Side-chain swaps in a nanobody against a bacterial SH3 domain protein

The target was a bacterial dipeptidyl-peptidase SH3 domain-containing protein from Sphingomonadales, possibly just one domain of it.

Target sequence: MTGPMKIADPAHTPVRGDLAHIRLAGRYFVPHYAVPALHRVGPGGAQLLSSGRSDAETLAELAEGSLFEVLDIAGGTAWGQAGGEDGPVGYVPLEQLRPEA

Starting nanobody, numbered sequentially along the chain: EVQLVESGGGLVQPGGSLRLSCAASGFTFGNLIMGWFRQAPGQEREFVALINWFDGSTDYSDSAKGRFTISRDNAKNTVYLQMNSLKPEDTGVYFCAAMRLTLRGGRLSPTDYWGQGTQVTVSS

Folding the sequences together gives this model.
């Protein structure tokens, strides 16, 4: 079954209308699931943004070296979850992230 | 094609127990995540519990934690929901669900399966 479902704590639950973190499979039904690609915030830190658009709000400041789980990349912007599984969800310019090997 | 058949619903007094069963047939190779959802009249269907078929890992809704246990029987292709300490708030139709994930284009795409539902009524 697909369709709108209540999302508990949307700011910290990595699900959006088309995509969710693989750990949410079976709990939230969406067209696609992603295995996270681990990244670290690069030199100078990063801002977690509300969207990939130019008018996005800053939701949080992310410290250099902190973990960011990338779930999607579009237009040079990553969508994912900062920190661990309780961390905030949002967008970060991909250039501000470094893949973790 | 995967087909799901629920059983074990019924009428029970508050504080009682029920065990729901979900028999899967038409099963083919692949990853399955199986679980239970419930729906009370006038409410949206809500998640109750899930189990990953291959590794047995589980997850529960806040309302189910501590009272409900999901388990599997690989020999019978059957998933169970043991419901203890039942409350009137647990009343609803319980649906078995399954999700098979297939890798397509770097993303995991689900195929969803649903049973017909079994009624659980908790009332004195």
């Amino acid at each position: 079954m697909t369709g709108p479902m209540k999302i508990a704590d949307p700011a910290h639950t990595p699900v959006r209308g088309d995509l969710a973190h693989i750990r949410l499979a079976g709990r939230y039904f969406v067209p696609h699931y992603a295995v996270p690609a681990l990244h670290r915030v690069g030199p100078g830190g990063a801002q977690l943004l509300s969207s990939g658009r130019s008018d996005a709000e800053t939701l949080a400041e992310l410290a250099e070296g902190s973990l960011f789980e990338v779930l999607d990349i579009a237009g040079g912007t990553a969508w994912g979850q900062a920190g661990g599984e309780d961390g905030p969800v949002g967008y970060v310019p991909l250039e501000q992230l470094r893949p973790e090997a | 094609e995967v087909q799901l058949v629920e059983s074990g619903g019924g009428l029970v007094q508050p504080g009682g127990s029920l065990r729901l069963s979900c028999a899967a047939s038409g099963f083919t190779f692949g990853n399955l995540i199986m679980g239970w959802f419930r729906q009370a009249p006038g409410q949206e269907r809500e998640f109750v519990a899930l189990i990953n078929w291959f590794d047995g890992s589980t997850d529960y809704s806040d309302s189910a934690k501590g009272r409900f246990t999901i388990s599997r029987d690989n020999a019978k292709n059957t998933v169970y929901l043991q419901m203890n300490s039942l409350k009137p708030e647990d009343t609803g139709v319980y649906f078995c669900a399954a999700m098979r994930l297939t890798l397509r284009g770097g993303r995991l795409s689900p195929t969803d399966y649903w049973g017909q539902g079994t009624q659980v009524t908790v009332s004195s």

Nothing was measured in a lab: every structure and every effect below was a computed prediction.

The first mutant carried Met99Tyr in the nanobody's CDR3 loop and was predicted to diminish binding sharply. Methionine had nestled against the target's Ala25, Gly26, Phe29 and Tyr33, whereas with tyrosine the nanobody could not be placed reliably. A flexible chain probably fitted this space better than a broad, rigid ring. The starting design remained the template, the best design so far and the basis for the next swap.

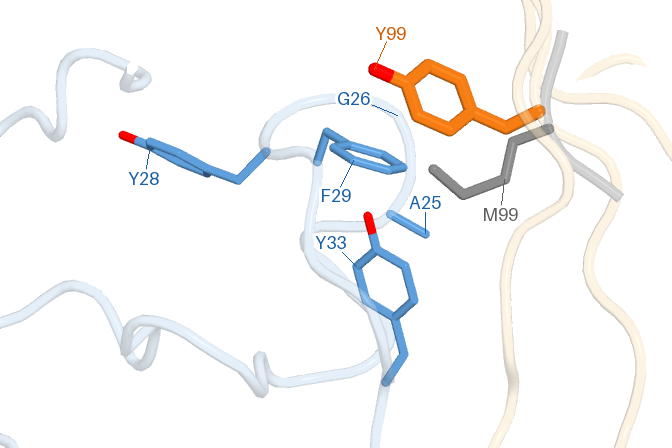
Met99Tyr near target Ala25, Gly26, Phe29 and Tyr33, with the old side chain gray, the new one orange and target residues blue. The close-ups each come from a single predicted structure, whose polar contacts are dashed; the text counts only contacts that most of the models share.

Arg107Met, also in CDR3, was expected to hurt and was dropped. Arginine had lain against target Leu19 and His32 and formed a salt bridge with Asp72, although it also sat near the target's positive Arg16. Methionine gave no dependable pose. Losing the bridge may have cost more than was saved by removing any repulsion.

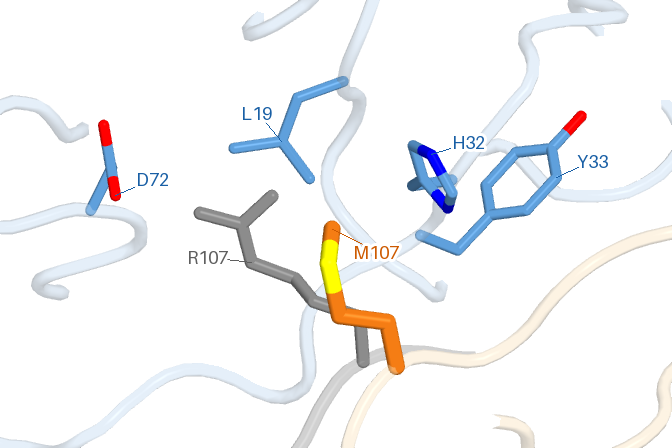
Arg107Met beside target Leu19, His32 and Asp72.

The next mutant combined Arg107Ile with Leu108Val, and predicted binding fell steeply. Leu108 had touched target Ile22 and Tyr33 while its backbone hydrogen-bonded to that of Tyr33. With two beta-branched residues, which fork right beside the backbone, the modelled complex became uncertain. The lost charge, the shorter reach or both could have been responsible, and neither swap was kept.

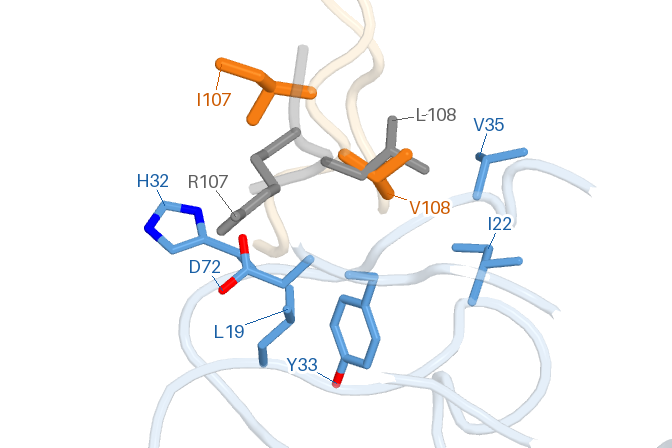
Arg107Ile and Leu108Val among target Leu19, Ile22, His32, Tyr33 and Asp72.

Arg107Gln was predicted to diminish binding, leaving the template unchanged. Glutamine can donate hydrogen bonds but lacks the charge that had paired arginine with target Asp72, and no trustworthy pose emerged. Polarity alone apparently could not stand in for the salt bridge.

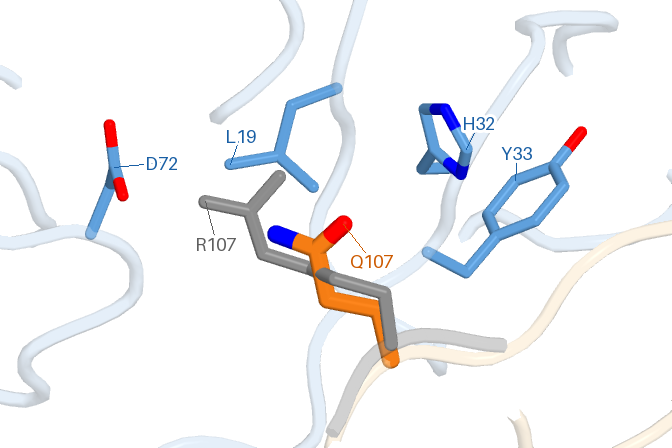
Arg107Gln with target Leu19, His32 and Asp72.

Leu108Phe, in CDR3, was expected to help. The ring preserved the contact with target Ile22 and the backbone hydrogen bond to Tyr33, and it traded packing against Tyr33 for packing against Val35. A larger hydrophobic side chain plausibly spanned Ile22 and Val35 better. The nanobody's framework also gained contacts: Phe37 met target Arg27, Trp114 met target Met5, and Arg45 made a backbone hydrogen bond with target Lys6. This mutant became the template.

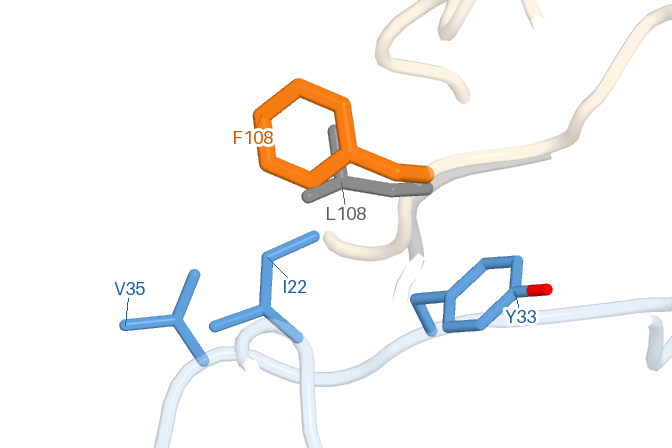
Leu108Phe beside target Ile22, Tyr33 and Val35.

Two CDR2 swaps, Asp55Leu and Gly56Asp, were together predicted to boost binding. Neither original residue had touched the target consistently. Now Leu55 leaned on target Arg23 and the nanobody's Phe54 reached target Ile22, while Asp56 found no lasting partner. The recent framework contacts with target Lys6 and Met5 disappeared. Added nonpolar packing was a plausible explanation, since even arginine offers a hydrocarbon stem, but the effects of the two swaps could not be separated. Both entered the template.

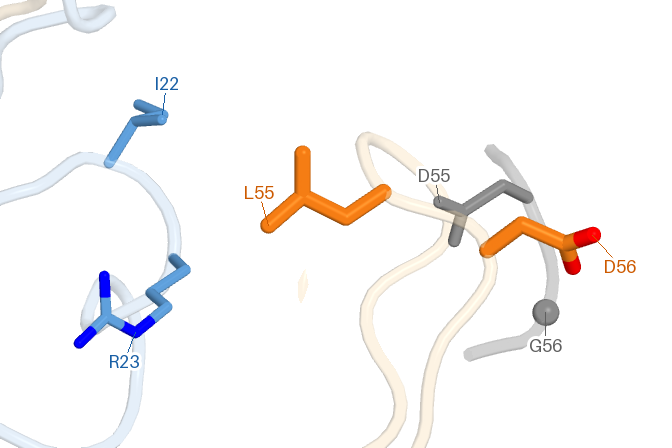
Asp55Leu and Gly56Asp near target Ile22 and Arg23, with the old binder laid onto the new pose.

With Leu50Phe in CDR2, binding was predicted to diminish. Leucine had rested against both Gly26 and Arg27 of the target, but phenylalanine retained only Gly26. The ring seemed to match this target loop less well despite its greater surface, so Leu50 stayed.

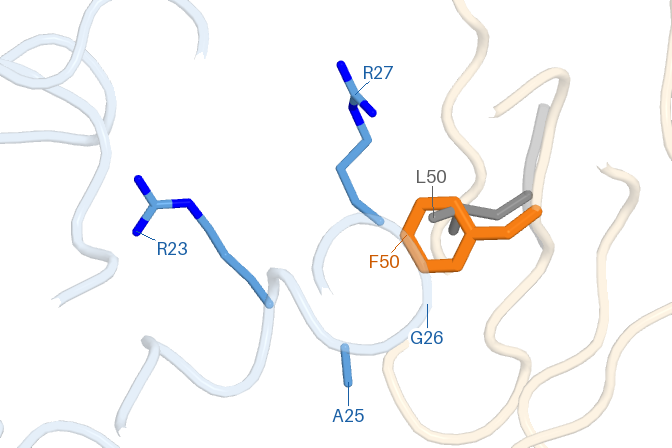
Leu50Phe next to target Ala25, Gly26 and Arg27.

Ser109Trp, in CDR3, left predicted binding about the same. Serine had only grazed target Pro31 and His32. Tryptophan settled against His32, and the nanobody's Phe108 picked up packing with target Tyr33. Extra contact thus brought no evident benefit, and the template kept its serine.

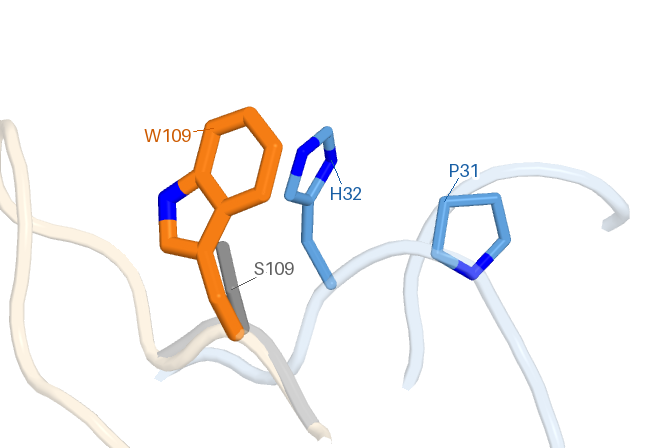
Ser109Trp beside target Pro31 and His32.

The swap Phe108Ile was expected to hurt badly. Isoleucine held on to target Ile22 and the backbone bond with Tyr33, but it packed against Tyr33 instead of Val35. Next door, the nanobody's Arg107 lost both its contact with target Leu19 and its salt bridge to Asp72. The original leucine had also missed Val35 without disturbing Arg107, which suggested that isoleucine's branching near the backbone shifted the loop. Phe108 was retained.

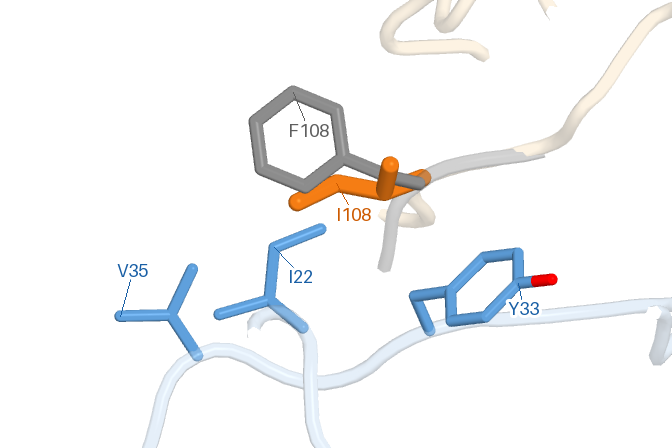
Phe108Ile among target Ile22, Tyr33 and Val35.

A mutant bearing Asn52Leu in CDR2 was predicted to diminish binding and was set aside. Asparagine had merely brushed target Ile22, Arg23 and Ala25, and leucine made no persistent contact. The clearer losses were nearby, where the nanobody's Phe54 left target Ile22 and its Leu55 left target Arg23. The small, polar asparagine may have held CDR2 in a shape that presented those neighbours.

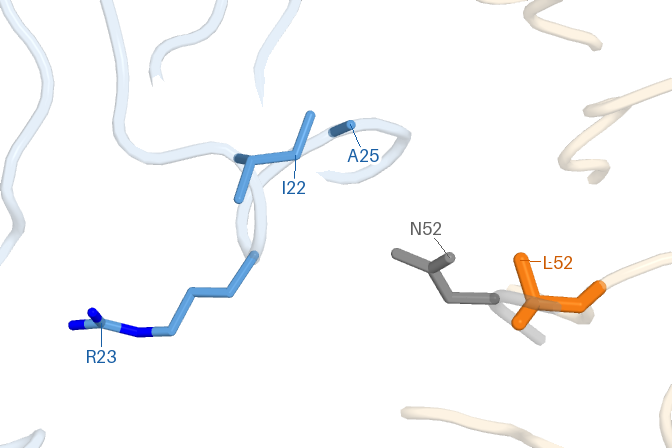
Asn52Leu near target Ile22, Arg23 and Ala25.

Arg107Lys was expected neither to help nor to hurt. Lysine reproduced the packing against target Leu19 and His32 and the salt bridge with Asp72, and it also touched Ala34. Set beside the methionine and glutamine mutants, this pointed to a positive charge on a long stem as the feature that mattered. With nothing gained, arginine stayed in the template.

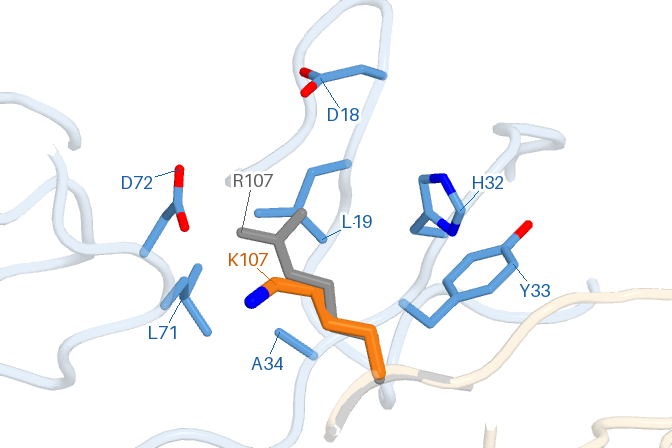
Arg107Lys with target Leu19, His32, Ala34 and Asp72.

Predicted binding was essentially unchanged by Ser109His, which was not adopted. Like serine, histidine only skimmed target Pro31 and His32, although the nanobody's Phe108 again gained packing with target Tyr33. Together with the tryptophan result, this suggested a tolerant position at the rim of the interface.

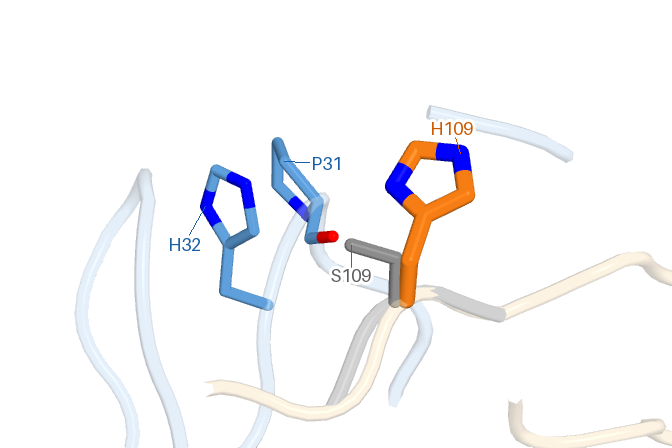
Ser109His next to target Pro31 and His32.

Pairing Asp59Ile in CDR2 with Ser109Thr in CDR3 was predicted to diminish binding greatly. Asp59 had formed a salt bridge with target Arg27, while Ser109 had hardly engaged target Pro31 and His32. The double mutant had no reliable placement. Because position 109 had accepted much larger residues, the missing negative charge was the likelier cause, though neither swap was tested alone. The template stood.

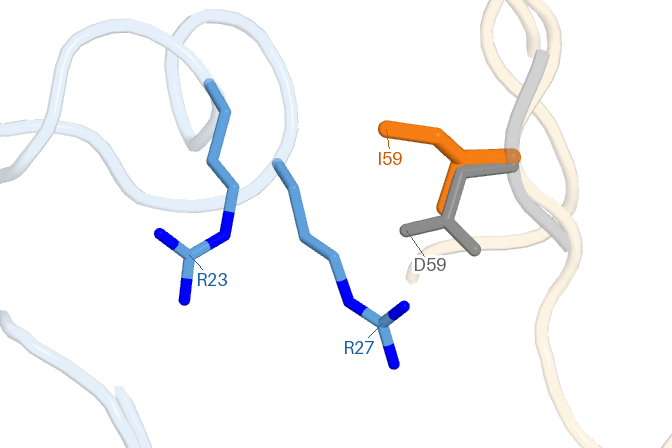
Asp59Ile near target Arg23 and Arg27, with the mutant laid onto the earlier design's pose.

Asn52Ile and Leu55Asp, made together in CDR2, were expected to hurt severely. The template's Asn52 had made glancing contact with target Ile22, Arg23 and Ala25, and its Leu55 had rested on Arg23, but the mutant's pose was too uncertain to read. A hydrophobic residue at 52 may again have upset the loop, and aspartate at 55 had previously found no steady partner despite the arginine nearby. Either swap could have contributed, and both were discarded.

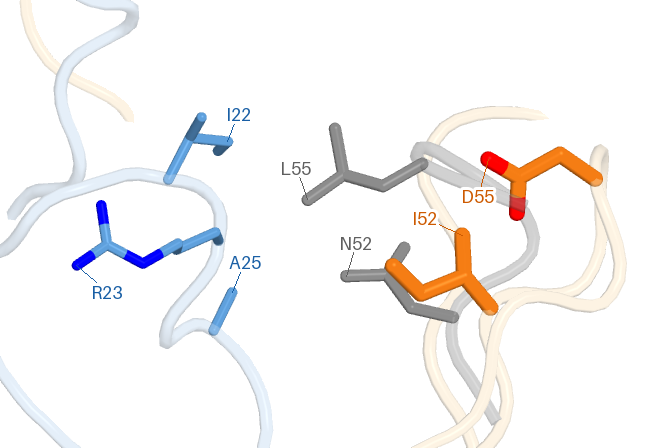
Asn52Ile and Leu55Asp near target Ile22, Arg23 and Ala25, with the mutant laid onto the earlier design's pose.

Asp112Asn, in CDR3, was predicted to boost binding and was carried into the template. Both the old and the new residue lay against target Phe29, so the contacts did not explain the gain. One possibility was that a neutral amide cost less than a charged carboxylate to shield from water beside an aromatic ring.

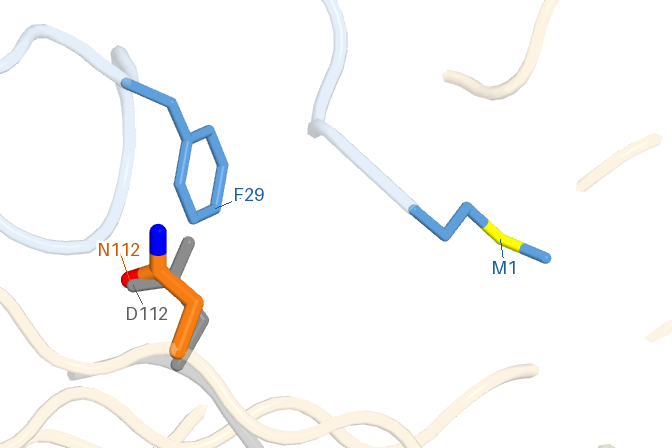
Asp112Asn beside target Met1 and Phe29.

The mutant joining Leu50Gln in CDR2 to Met99Ile in CDR3 was expected to hurt a great deal. Gln50 stayed on target Gly26 and gained a hydrogen bond to the backbone of Ala25, but it let go of Arg27. Ile99 still touched target Gly26 and Phe29 but no longer reached Ala25 or Tyr33. The new hydrogen bond apparently could not repay the lost packing, although each swap's share was unknown. Neither was taken forward.

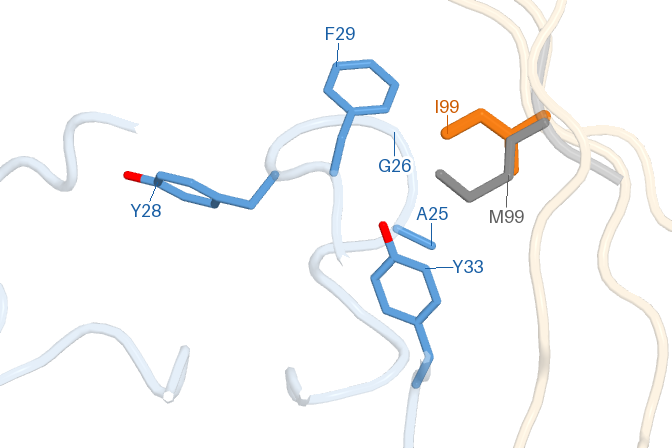
Met99Ile among target Ala25, Gly26, Phe29 and Tyr33.

The best design overall carried Asp55Leu, Gly56Asp, Leu108Phe and Asp112Asn. It was predicted to bind far better than the starting nanobody, and its interface was modelled with moderate confidence.

Final sequence: EVQLVESGGGLVQPGGSLRLSCAASGFTFGNLIMGWFRQAPGQEREFVALINWFLDSTDYSDSAKGRFTISRDNAKNTVYLQMNSLKPEDTGVYFCAAMRLTLRGGRFSPTNYWGQGTQVTVSS

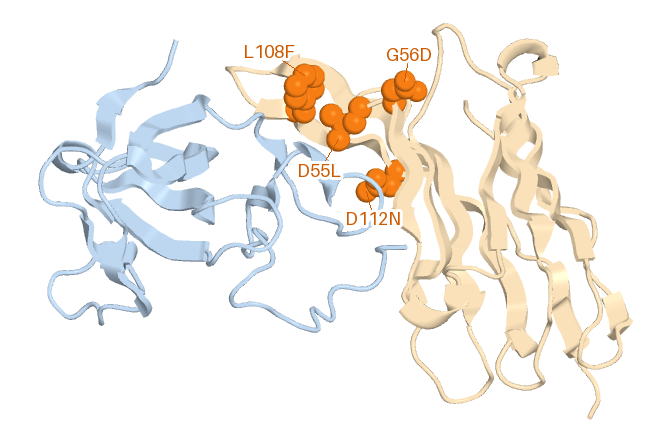
The whole final complex, with the target pale blue, the binder pale orange and the side chains that differ from the start as orange spheres.

Against this target, the predictions favored a binder that combined close hydrophobic packing with well-placed charges. In CDR3, that meant a flexible methionine at 99 against target Ala25, Gly26, Phe29 and Tyr33, and arginine or lysine at 107 to pair with target Asp72. Phenylalanine was preferred at 108, where it spanned target Ile22 and Val35 while its backbone bonded to Tyr33, and neutral asparagine was preferred to aspartate at 112 beside target Phe29.

In CDR2, the predictions favored leucine at 50 and asparagine at 52. On the evidence of paired swaps, they also favored Leu55 with Asp56, and an aspartate at 59 facing target Arg27. The nanobody's Ile33, Phe37, Arg45, Phe47, Phe54, Leu101, Pro110 and Trp114 supplied further packing but were never varied.

The changes to avoid, as modelled, were neutral residues at 107, aromatic rings at 50 or 99, beta-branched residues at 108 and aliphatic replacements at 52. Enlarging the rim residue at 109 offered no predicted benefit, even when it added contact with the target.